Researcher: The target is small archaeal modifier protein 2, from Halobacteria: MNVVVEVAGEDAREVTLPADATYDDLLEAVDRSKHEATALVDGQPVPADAPVDADAVTVLQLVKGG

The starting antibody Fv, numbered sequentially along each chain, is: VH: QVQLQESGPGLVKPSETLSLTCTVSGGSISGRNQSWGWIRQPPGKGLEWIGSIYSSGRTYYNPSLKSRVTISVDTSKNQFSLKMNSMTAADTAVYYCARFDFEIDYLKGIVQSTGIEYWGQGTLVTVSS VL: QSALTQPPSVSGAPGQRVAISCTGSSANIGAGNDVHWYQQLPRTAPKLLIYGDSNRASGVPDRFSGSQSGTSASLVITGLQPEDEADYFCQSLDFSKMSAVFGTGTKVTVL

Folding the sequences together gives this model.
């Protein structure tokens, strides 16, 4: 499947994923891990272990408190 | 000021379905930086997350309860609801609705969970014959 | 799935310091998931105290502080007051499942 991915601060790009890919797989395809970033669909965080069910995804960095 | 209020029956018979509604006032349920959730607390015990819903209808459930829980949202009424099938005495608890908050900043490219600032007052549900 | 582990109770005299641990695993707190803390007075809903490991919620006195290290988080109360007698819960959000996981709860007793 082809998904348009926008990582914050980077240009949008099209990513080719397996048909049963998860959002964790999508994050890895853009060189992120689920421990440092999360995917948003329609402006809302989605679970990393859920199947990709959108054709447009935004990737934001997870902020850790300190 | 945002307020959440649970409504529904306080007594449910064993094997029947619990149905609760949370009415949101002083703010819109359609905000994108929030999810809306149900949490329960058996008397004298700890807090257990049941599940949450975005205003879009996307849901996430506690895996241990998922088989018997349905959460829904009605944005026109500014409400979200819980149905829990096959109730037993072990399900006797205070049920809270709650708003989970996120900080989302597209310019900085960041997202953070900021916890649960708004809780309903809680409603006791007793499962008894 | 698994609750975060807290001691069942801690106690202290007024003015003393108490600490409450919240222990997870390398898969949650050790993976960097933020920890939030709630105070629950008797017969009331929980109240947010600390979010994002160490940030105090609005109106929370600075005698409450939070921290995280390794697979554990800690809530510290200094200058313990009688009104601090309550139950305290930690909570994390697991972004892999969008699941909220609560700690087992700690009762603070003021002697």
């Amino acid at each position: 499947m082809n998904v348009v991915v926008e990582v914050a601060g980077e240009d949008a790009r099209e990513v080719t994923l397996p048909a049963d890919a998860t959002y964790d797989d999508l994050l890895e395809a853009v060189d992120r891990s689920k421990h440092e970033a999360t995917a948003l669909v329609d402006g809302q965080p989605v679970p990393a272990d859920a199947p990709v069910d959108a054709d447009a995804v935004t990737v934001l960095q997870l902020v850790k408190g300190g | 000021q945002v307020q959440l209020q649970e409504s529904g029956p306080g007594l449910v018979k064993p094997s029947e379905t619990l149905s609760l509604t949370c009415t949101v006032s002083g703010g819109s349920i359609s905000g994108r930086n929030q999810s809306w959730g149900w949490i329960r607390q058996p008397p004298g015990k700890g807090l257990e997350w049941i599940g949450s819903i975005y205003s879009s209808g996307r849901t996430y459930y506690n895996p241990s309860l998922k088989s018997r829980v349905t959460i829904s949202v009605d944005t026109s009424k500014n409400q979200f609801s819980l149905k829990m099938n096959s109730m037993t005495a072990a399900d006797t608890a205070v049920y809270y609705c709650a708003r989970f908050d996120f900080e989302i900043d597209y310019l900085k490219g960041i997202v953070q969970s900021t916890g649960i600032e708004y809780w309903g007052q809680g409603t006791l549900v007793t499962v008894s014959s | 799935q698994s609750a975060l582990t807290q001691p069942p109770s801690v106690s202290g005299a007024p003015g003393q310091r108490v600490a409450i641990s919240c222990t997870g695993s390398s898969a949650n707190i050790g993976a960097g998931n933020d920890v939030h803390w709630y105070q629950q007075l008797p017969r009331t809903a929980p109240k947010l105290l600390i979010y994002g490991d160490s940030n105090r919620a609005s109106g929370v006195p600075d005698r409450f502080s939070g921290s995280q290290s390794g697979t554990s988080a800690s809530l510290v109360i200094t200058g313990l007051q009688p009104e601090d007698e309550a139950d305290y819960f930690c909570q994390s959000l697991d972004f892999s499942k969008m699941s909220a996981v609560f700690g087992t709860g700690t009762k603070v007793t003021v002697l």

Modeller: All structures and binding outcomes here are computed predictions, not measurements.

Researcher: If the starting design acquires VH I110Y + VL D34G, which way does predicted binding move?

Modeller: Upward, and this variant becomes the reference. In CDR-H3, VH Ile110 packs against target Val63, while tyrosine also reaches Gln61, plausibly helping through its broader surface. In CDR-L1, glycine gives up VL Asp34's contacts with target Lys64 and Gly65. Either mutation could account for the gain.

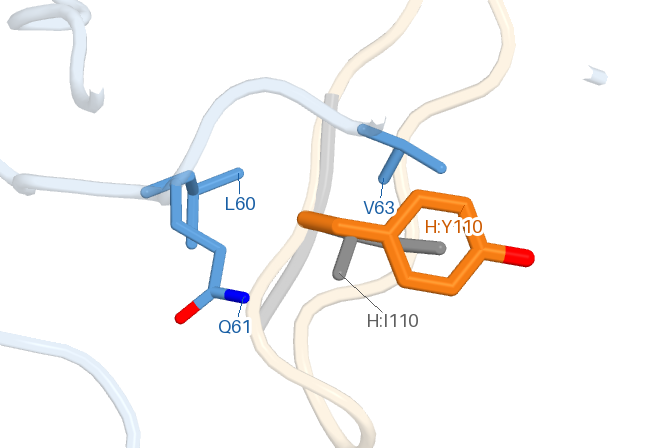
VH I110Y beside target Leu60, Gln61 and Val63, with the old side chain gray, the new one orange and target residues blue. In every panel, a dashed line is a polar contact in that particular model; the text counts only contacts that most of the models share.

Researcher: Is VH Q112R + VL N55E predicted to be beneficial, detrimental or neutral?

Modeller: Neutral, so the reference stays. VH Gln112 in CDR-H3 only grazes the target's C-terminal tail, whereas arginine lies against Val63 and Gly65. VL Glu55 in CDR-L2 turns a faint contact with target Gly66 into a backbone hydrogen bond. These additions bring no clear benefit.

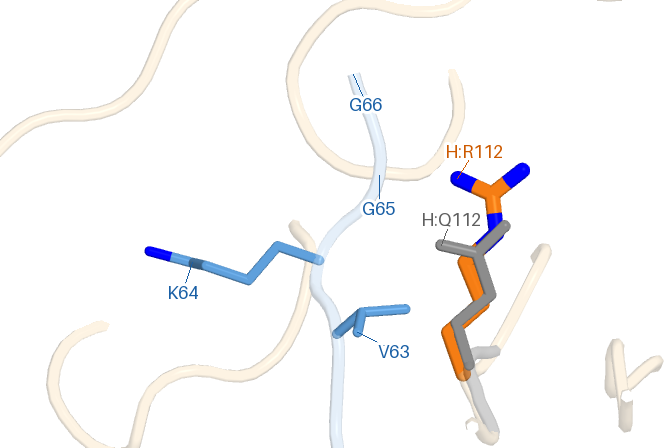
VH Q112R beside target residues Val63 to Gly66.

Researcher: Is VH R32K + V111I + Q112R with VL F95W a stronger or weaker predicted binder than the reference?

Modeller: Stronger, and all four carry forward. In CDR-L3, VL Trp95 keeps phenylalanine's packing on target Thr38, Pro45 and Leu62, and its larger ring system reaches Gly66, with a hydrogen bond to that backbone. In CDR-H3, VH Ile111 adds target Pro45 to valine's Leu60 contact, though the backbone bond to Val63 goes. VH Arg112 packs on the target's tail, while VH Lys32 in CDR-H1 remains peripheral. Fuller coverage of the nonpolar patch may explain the gain, but no mutation is isolated.

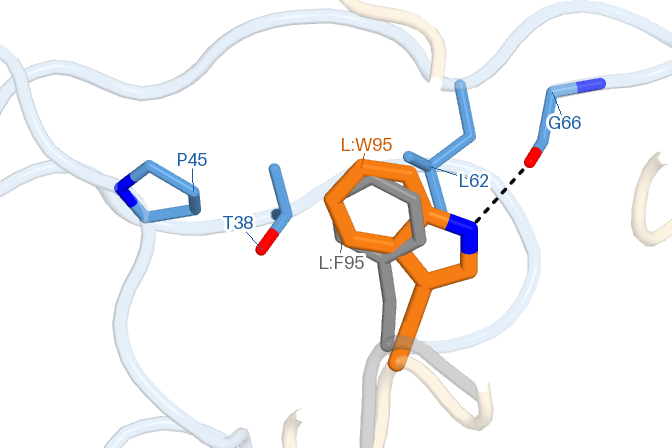
VL F95W with target Thr38, Pro45, Leu62 and Gly66.

Researcher: Where does predicted binding go with VH S56T + S113D?

Modeller: Probably nowhere, and neither is kept. In CDR-H2, VH Thr56 preserves serine's hydrogen bond to target Gln44, as a shared hydroxyl allows. In CDR-H3, VH Asp113 loses serine's slight contact with the target's tail. Bonds from VL to that tail disappear, while VH gains backbone bonds elsewhere.

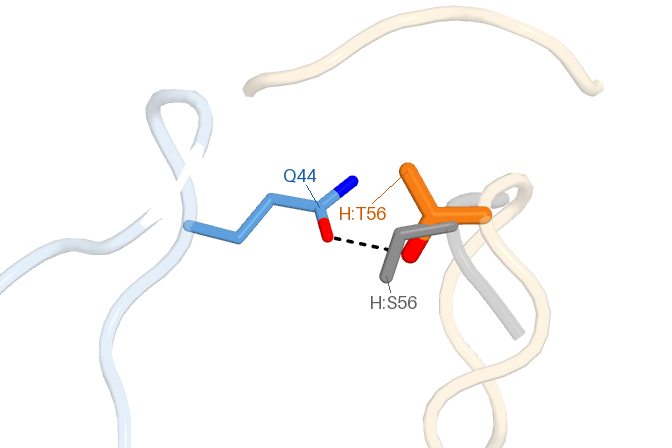
VH S56T beside target Gln44.

Researcher: What label does the prediction give VH Y110T with VL G34S + W95F + S99A?

Modeller: Detrimental. VH Thr110 holds target Val63 but no longer reaches Gln61. VL Phe95 loses target Pro45 and Gly66, though it gains a backbone bond to Ala48. VL Ser34 lacks glycine's backbone bond to Gly66, and VL 99 has no steady contact as either residue. Shrinking both aromatics is a plausible cause.

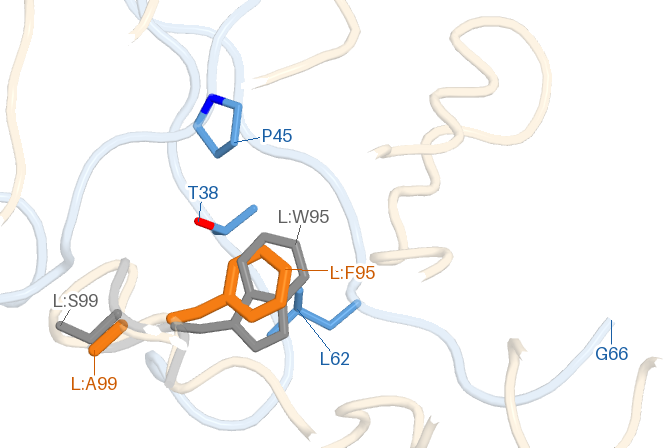
VL W95F and S99A, shown with target Thr38, Pro45, Leu62 and Gly66.

Researcher: Is VH Y106R + VL M98L expected to bind more strongly or more weakly?

Modeller: More weakly. In CDR-H3, VH Tyr106 lies on target Thr58 and Leu60. Arginine gives up Leu60 while gaining a salt bridge to Glu6 and a hydrogen bond to Thr58. In CDR-L3, VL Leu98 covers target Pro45, Val46 and Pro47 as methionine does. The new polar bonds may not repay the lost packing, or the branched leucine may fit less well.

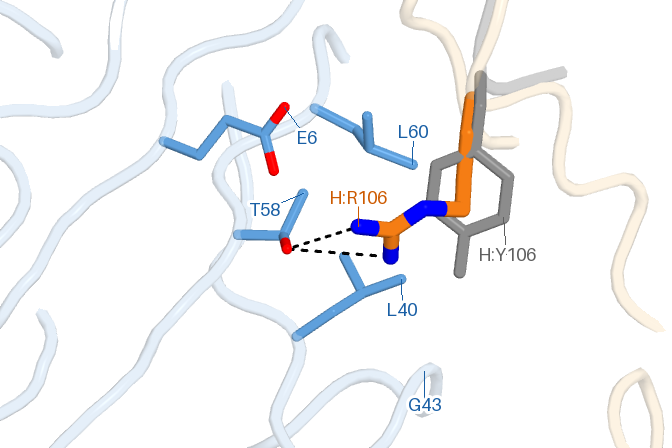
VH Y106R with target Glu6, Thr58 and Leu60.

Researcher: Suppose the reference takes just VH Y110T + VL W95F. Which way does the prediction move?

Modeller: Sharply downward. Again the smaller side chains let go of target Gln61, Pro45 and Gly66, and VH Tyr106 also slips off Thr58 and Leu60. This supports keeping the large aromatics, without showing which matters more. The earlier version with VL G34S + S99A suffers less, perhaps because it retains the Leu60 packing and bonds to Ala48.

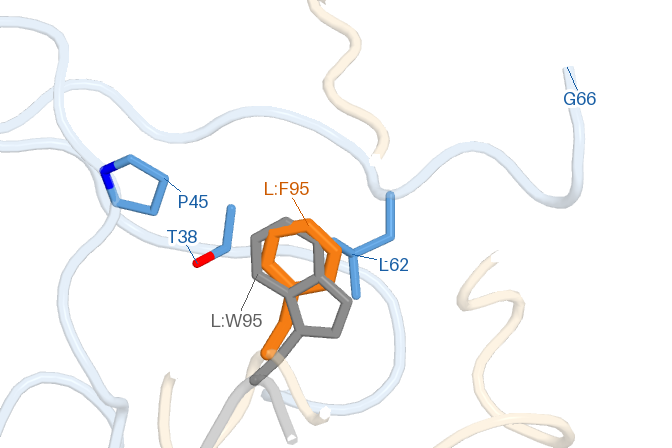
VL W95F beside target Thr38, Pro45, Leu62 and Gly66.

Researcher: Beneficial, detrimental or neutral for VH Y60D + S113L?

Modeller: Strongly detrimental, as modelled. In CDR-H2, VH Tyr60 rests on target Pro47, which aspartate hardly reaches, and neighbouring VH Arg58 loses its salt bridge to Asp53. VH Leu113 finds no steady partner. Aromatic rings pack well on proline, so a short carboxylate near the target's acidic residues seems a poor replacement.

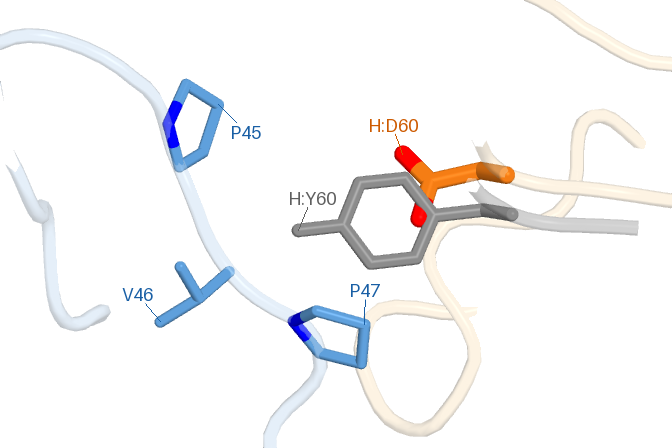
VH Y60D with target Pro45, Val46 and Pro47.

Researcher: Does VH Y54G + Y60F give a stronger or weaker predicted binder?

Modeller: Much weaker, and the pose shifts. Glycine removes the CDR-H2 ring that VH Tyr54 lays against target Gln44 and Pro45. VH Phe60 loses Pro47 despite remaining aromatic, and VH Phe102 leaves Pro45. Deleting a whole ring is the likelier cause, although the missing hydroxyl at VH 60 could contribute.

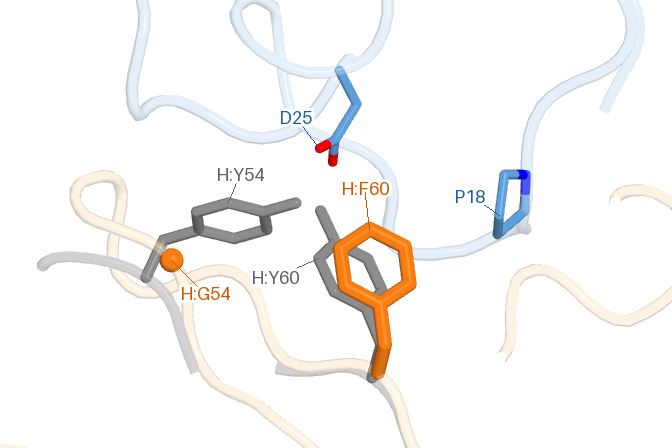
VH Y54G and Y60F, with the old binder laid onto the new pose and target Pro18 and Asp25 drawn.

Researcher: How does predicted binding respond to VH G31L + Y106R with VL G32A + G34L?

Modeller: It stays about flat, so the reference stands. VH Leu31 in CDR-H1 only brushes target Gln44, as glycine does. VH Arg106 again bonds to target Thr58 and leaves Leu60. In CDR-L1, backbone bonds to the target's tail give way to packing, with VL Ala32 on Leu62 and VL Leu34 on Lys64 and Gly65. Arginine at VH 106 is therefore tolerable in this combination, possibly through compensation.

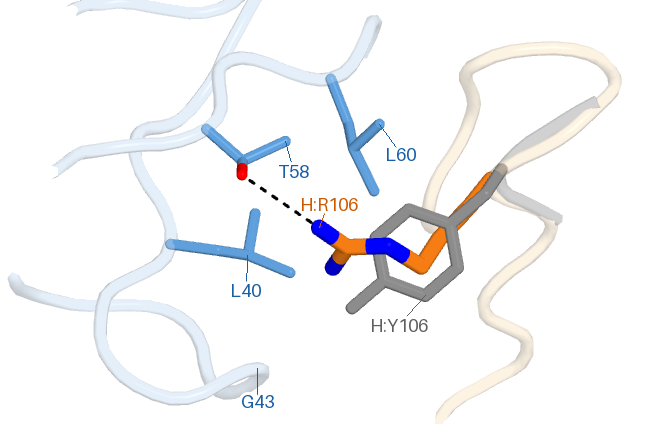
VH Y106R near target Thr58 and Leu60.

Researcher: Which label fits the prediction for VH S56D + G109S?

Modeller: Detrimental. VH Asp56 loses the hydrogen bond to target Gln44 and sits close to Asp42, a like charge. In CDR-H3, VH Ser109 retains glycine's backbone bond to target Gln61 and adds contact with Ala8, while VH Tyr106 loses Thr58. Repulsion is a reasonable explanation, though the added bulk at VH 109 may also matter.

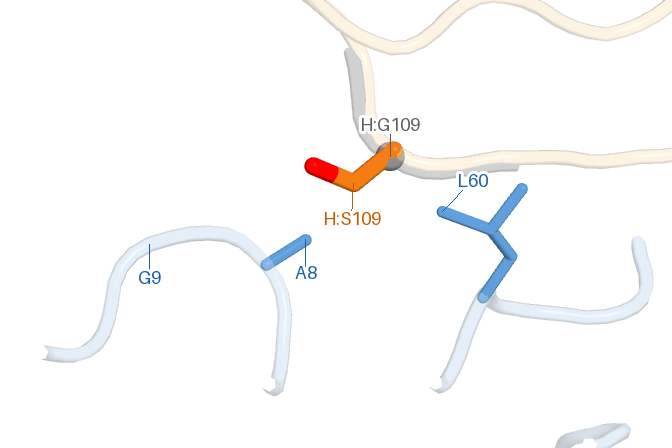
VH G109S with target Ala8, Gly9 and Leu60.

Researcher: Is VH R58S + I111P expected to be stronger or weaker than the reference?

Modeller: Far weaker, with no reliable binding arrangement to inspect. In the reference, CDR-H2's VH Arg58 packs on target Val41 and Val46 and pairs with Asp53, and serine has neither its reach nor its charge. VH Ile111 forms a backbone bond with target Gln61, and proline, lacking an amide hydrogen, is ill suited to pairing along a strand. Either mutation could be responsible.

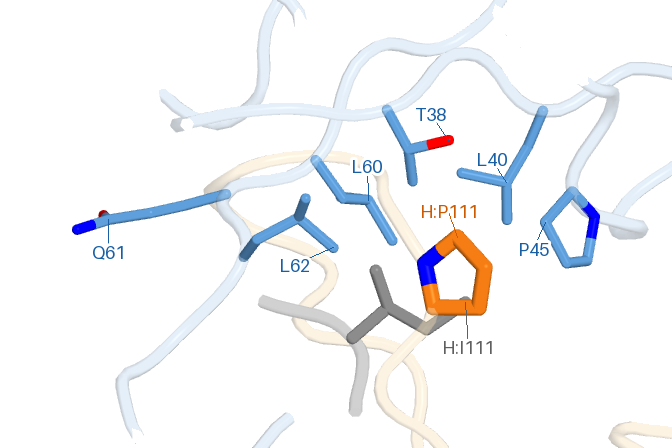
VH I111P laid onto the earlier design's pose, near target Pro45, Leu60, Gln61 and Leu62.

Researcher: With VH F102Y + VL W95G, which direction does the prediction take?

Modeller: Steeply downward. VL Gly95 abandons tryptophan's packing on target Thr38, Pro45, Leu62 and Gly66. In CDR-H3, VH Tyr102 also fails to keep phenylalanine's contact with Pro45. Both mutations uncover the same proline, which suggests that burying this patch matters.

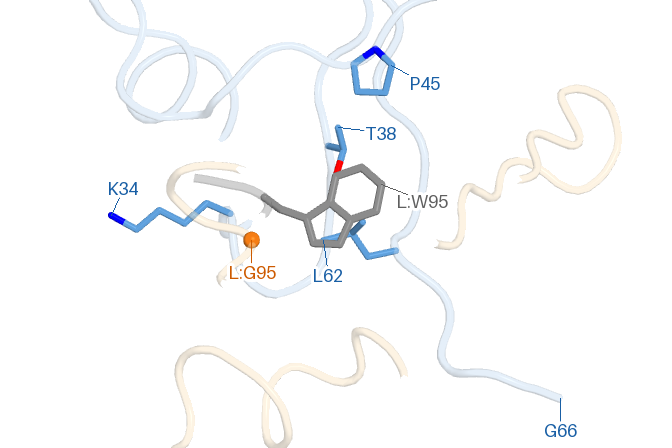
VL W95G with target Lys34, Thr38, Pro45, Leu62 and Gly66.

Researcher: How would you label VL G34A + W95Y?

Modeller: Predicted neutral, and not carried forward. VL Tyr95 packs on target Leu62 and forms a backbone bond with Ala48, while VH Ile111 picks up Thr38 and Leu62. VL Ala34 trades the bond to target Gly66 for packing on Lys64. Tyrosine can evidently stand in here, though the contacts don't explain why the phenylalanine variants fare worse.

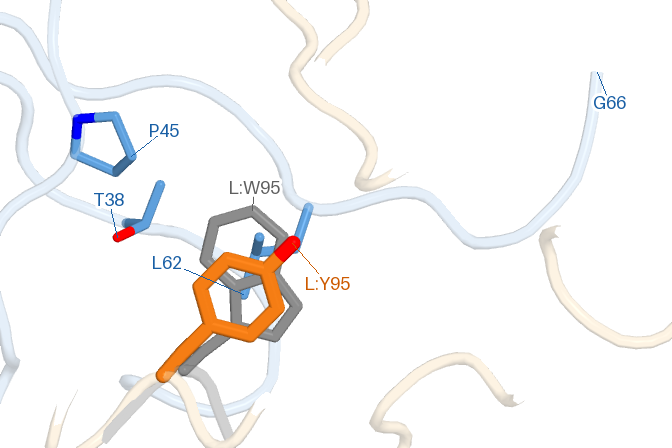
VL W95Y beside target Thr38, Pro45, Leu62 and Gly66.

Researcher: Is VL N33S + M98V modelled as a stronger or weaker binder?

Modeller: Much weaker. In CDR-L1, VL Ser33 loses asparagine's light contact with the target's tail, and the neighbouring glycines lose their backbone bonds to it. VL Val98 still covers target Pro45 to Pro47, but VH Phe102 leaves Pro45. Both branched replacements for VL Met98 occur in poorer variants, hinting that its flexibility helps, although neither is tested alone.

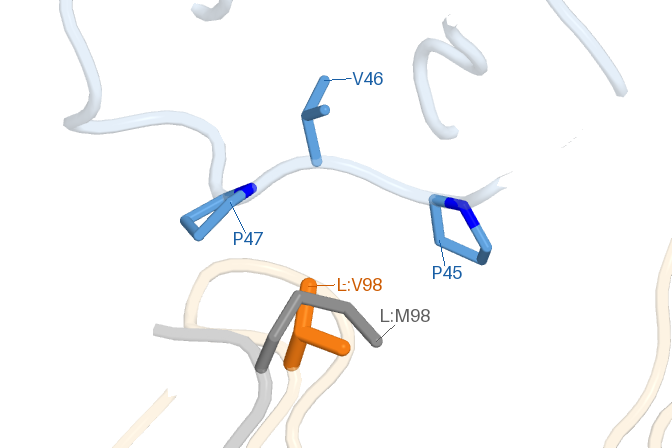
VL M98V with target Pro45, Val46 and Pro47.

Researcher: If the reference acquires VH F100A + S113D, where does predicted binding go?

Modeller: Upward, making this the new reference. In CDR-H3, neither residue at VH 100 steadily touches the target, and VH Asp113 only skims Val63. Nearby, VH Ile111 regains its backbone bond to target Val63, and VH Arg112 gains Lys64 packing and a bond to Gly65, while VL loses bonds to the tail. Since VH S113D with S56T is neutral, F100A may help by letting the loop settle differently, but that is an inference.

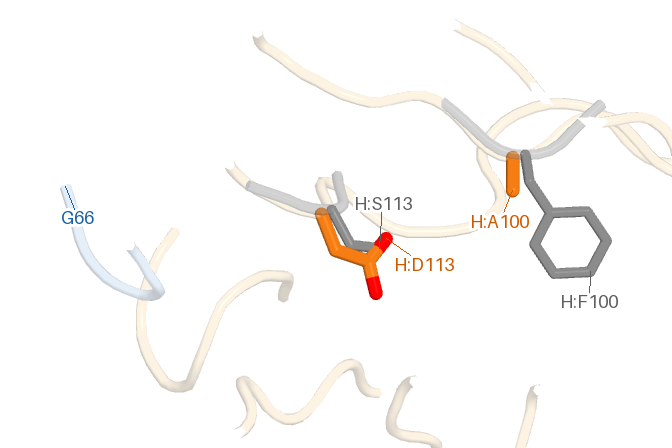
VH S113D and F100A, shown with target Gly66.

Researcher: Is VH S55L + I104V with VL G52S + D53Q predicted to be beneficial, detrimental or neutral?

Modeller: Neutral, leaving the reference unchanged. VH Leu55 in CDR-H2 loses serine's hydrogen bond to target Gln44, and VH 104 in CDR-H3 stays marginal. In CDR-L2, VL Gln53 keeps aspartate's packing on target Lys64 without the salt bridge, while VL Ser52 adds bonds to the Gly65 backbone. Gains and losses may cancel.

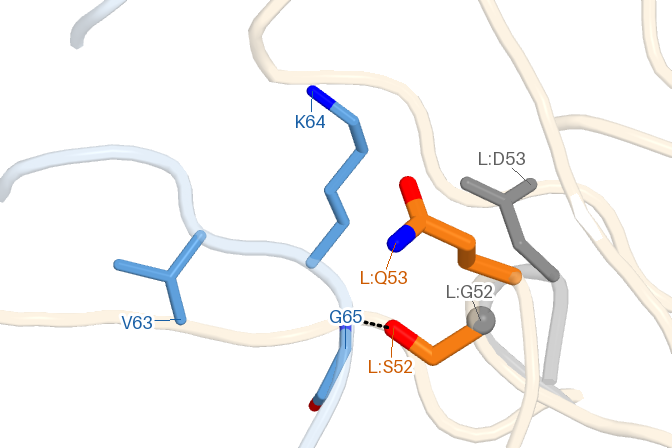
VL G52S and D53Q beside target Val63, Lys64 and Gly65.

Researcher: Is VH Y60L + VL S96L a stronger or weaker binder in the prediction?

Modeller: Weaker. VH Leu60 still touches target Pro47. In CDR-L3, VL Leu96 keeps serine's backbone bonds to target Ala48 and Asp49 and adds packing on Lys34 and Ala48. However, VH Lys32 loses its bond to target Asp42, VL Ala31 leaves His35, and VL Trp95 loses its bond to Ala48. The leucines may displace their neighbours, or Pro47 may be better served by tyrosine.

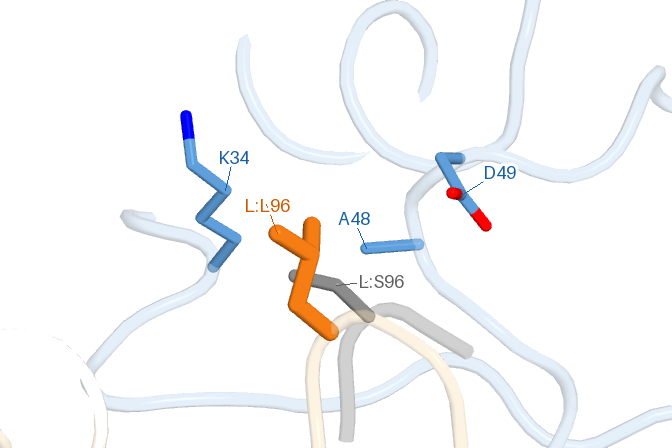
VL S96L with target Lys34, Ala48 and Asp49.

Researcher: Which design is best overall?

Modeller: The one carrying VH R32K + F100A + I110Y + V111I + Q112R + S113D and VL D34G + F95W. It is predicted to bind far better than the start, with a confidently modelled interface: VH: QVQLQESGPGLVKPSETLSLTCTVSGGSISGKNQSWGWIRQPPGKGLEWIGSIYSSGRTYYNPSLKSRVTISVDTSKNQFSLKMNSMTAADTAVYYCARADFEIDYLKGYIRDTGIEYWGQGTLVTVSS VL: QSALTQPPSVSGAPGQRVAISCTGSSANIGAGNGVHWYQQLPRTAPKLLIYGDSNRASGVPDRFSGSQSGTSASLVITGLQPEDEADYFCQSLDWSKMSAVFGTGTKVTVL

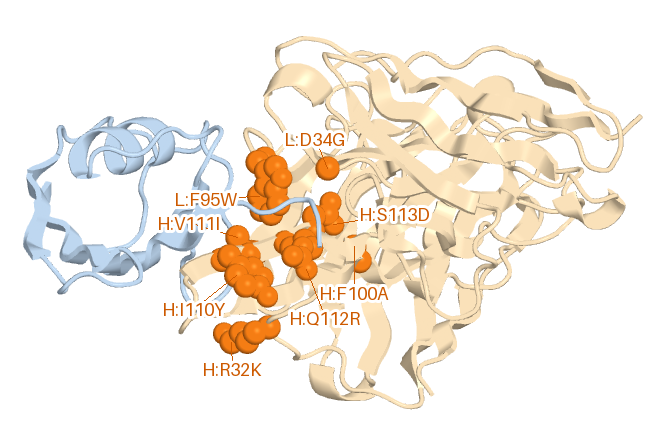
The final complex, with the target pale blue, the binder pale orange and side chains that differ from the start as orange spheres.

Researcher: What does this target want from a binder?

Modeller: The predictions favor broad cover over its Pro45 to Pro47 loop and adjoining strands. That comes from tyrosines at VH 54 and 60, phenylalanine at VH 102, methionine at VL 98, and tryptophan, or possibly tyrosine, at VL 95.

Along target Thr58 to Val63, they favor CDR-H3 backbone bonds from VH Gly109 and Ile111, flanked by VH Tyr106 and Tyr110, with VH Arg112 on the tail and alanine at VH 100. Around the edge, a small hydroxyl at VH 56 suits target Gln44, while VH Arg58 and VL Lys97 complement target Asp53 and Asp49.

They disfavor stripping away the central rings, placing aspartate at VH 56 or 60, and putting proline in the strand-pairing segment. Extra contacts with the tail don't reliably help. Because every trial combines mutations, these preferences are firmer for the combinations than for any single residue.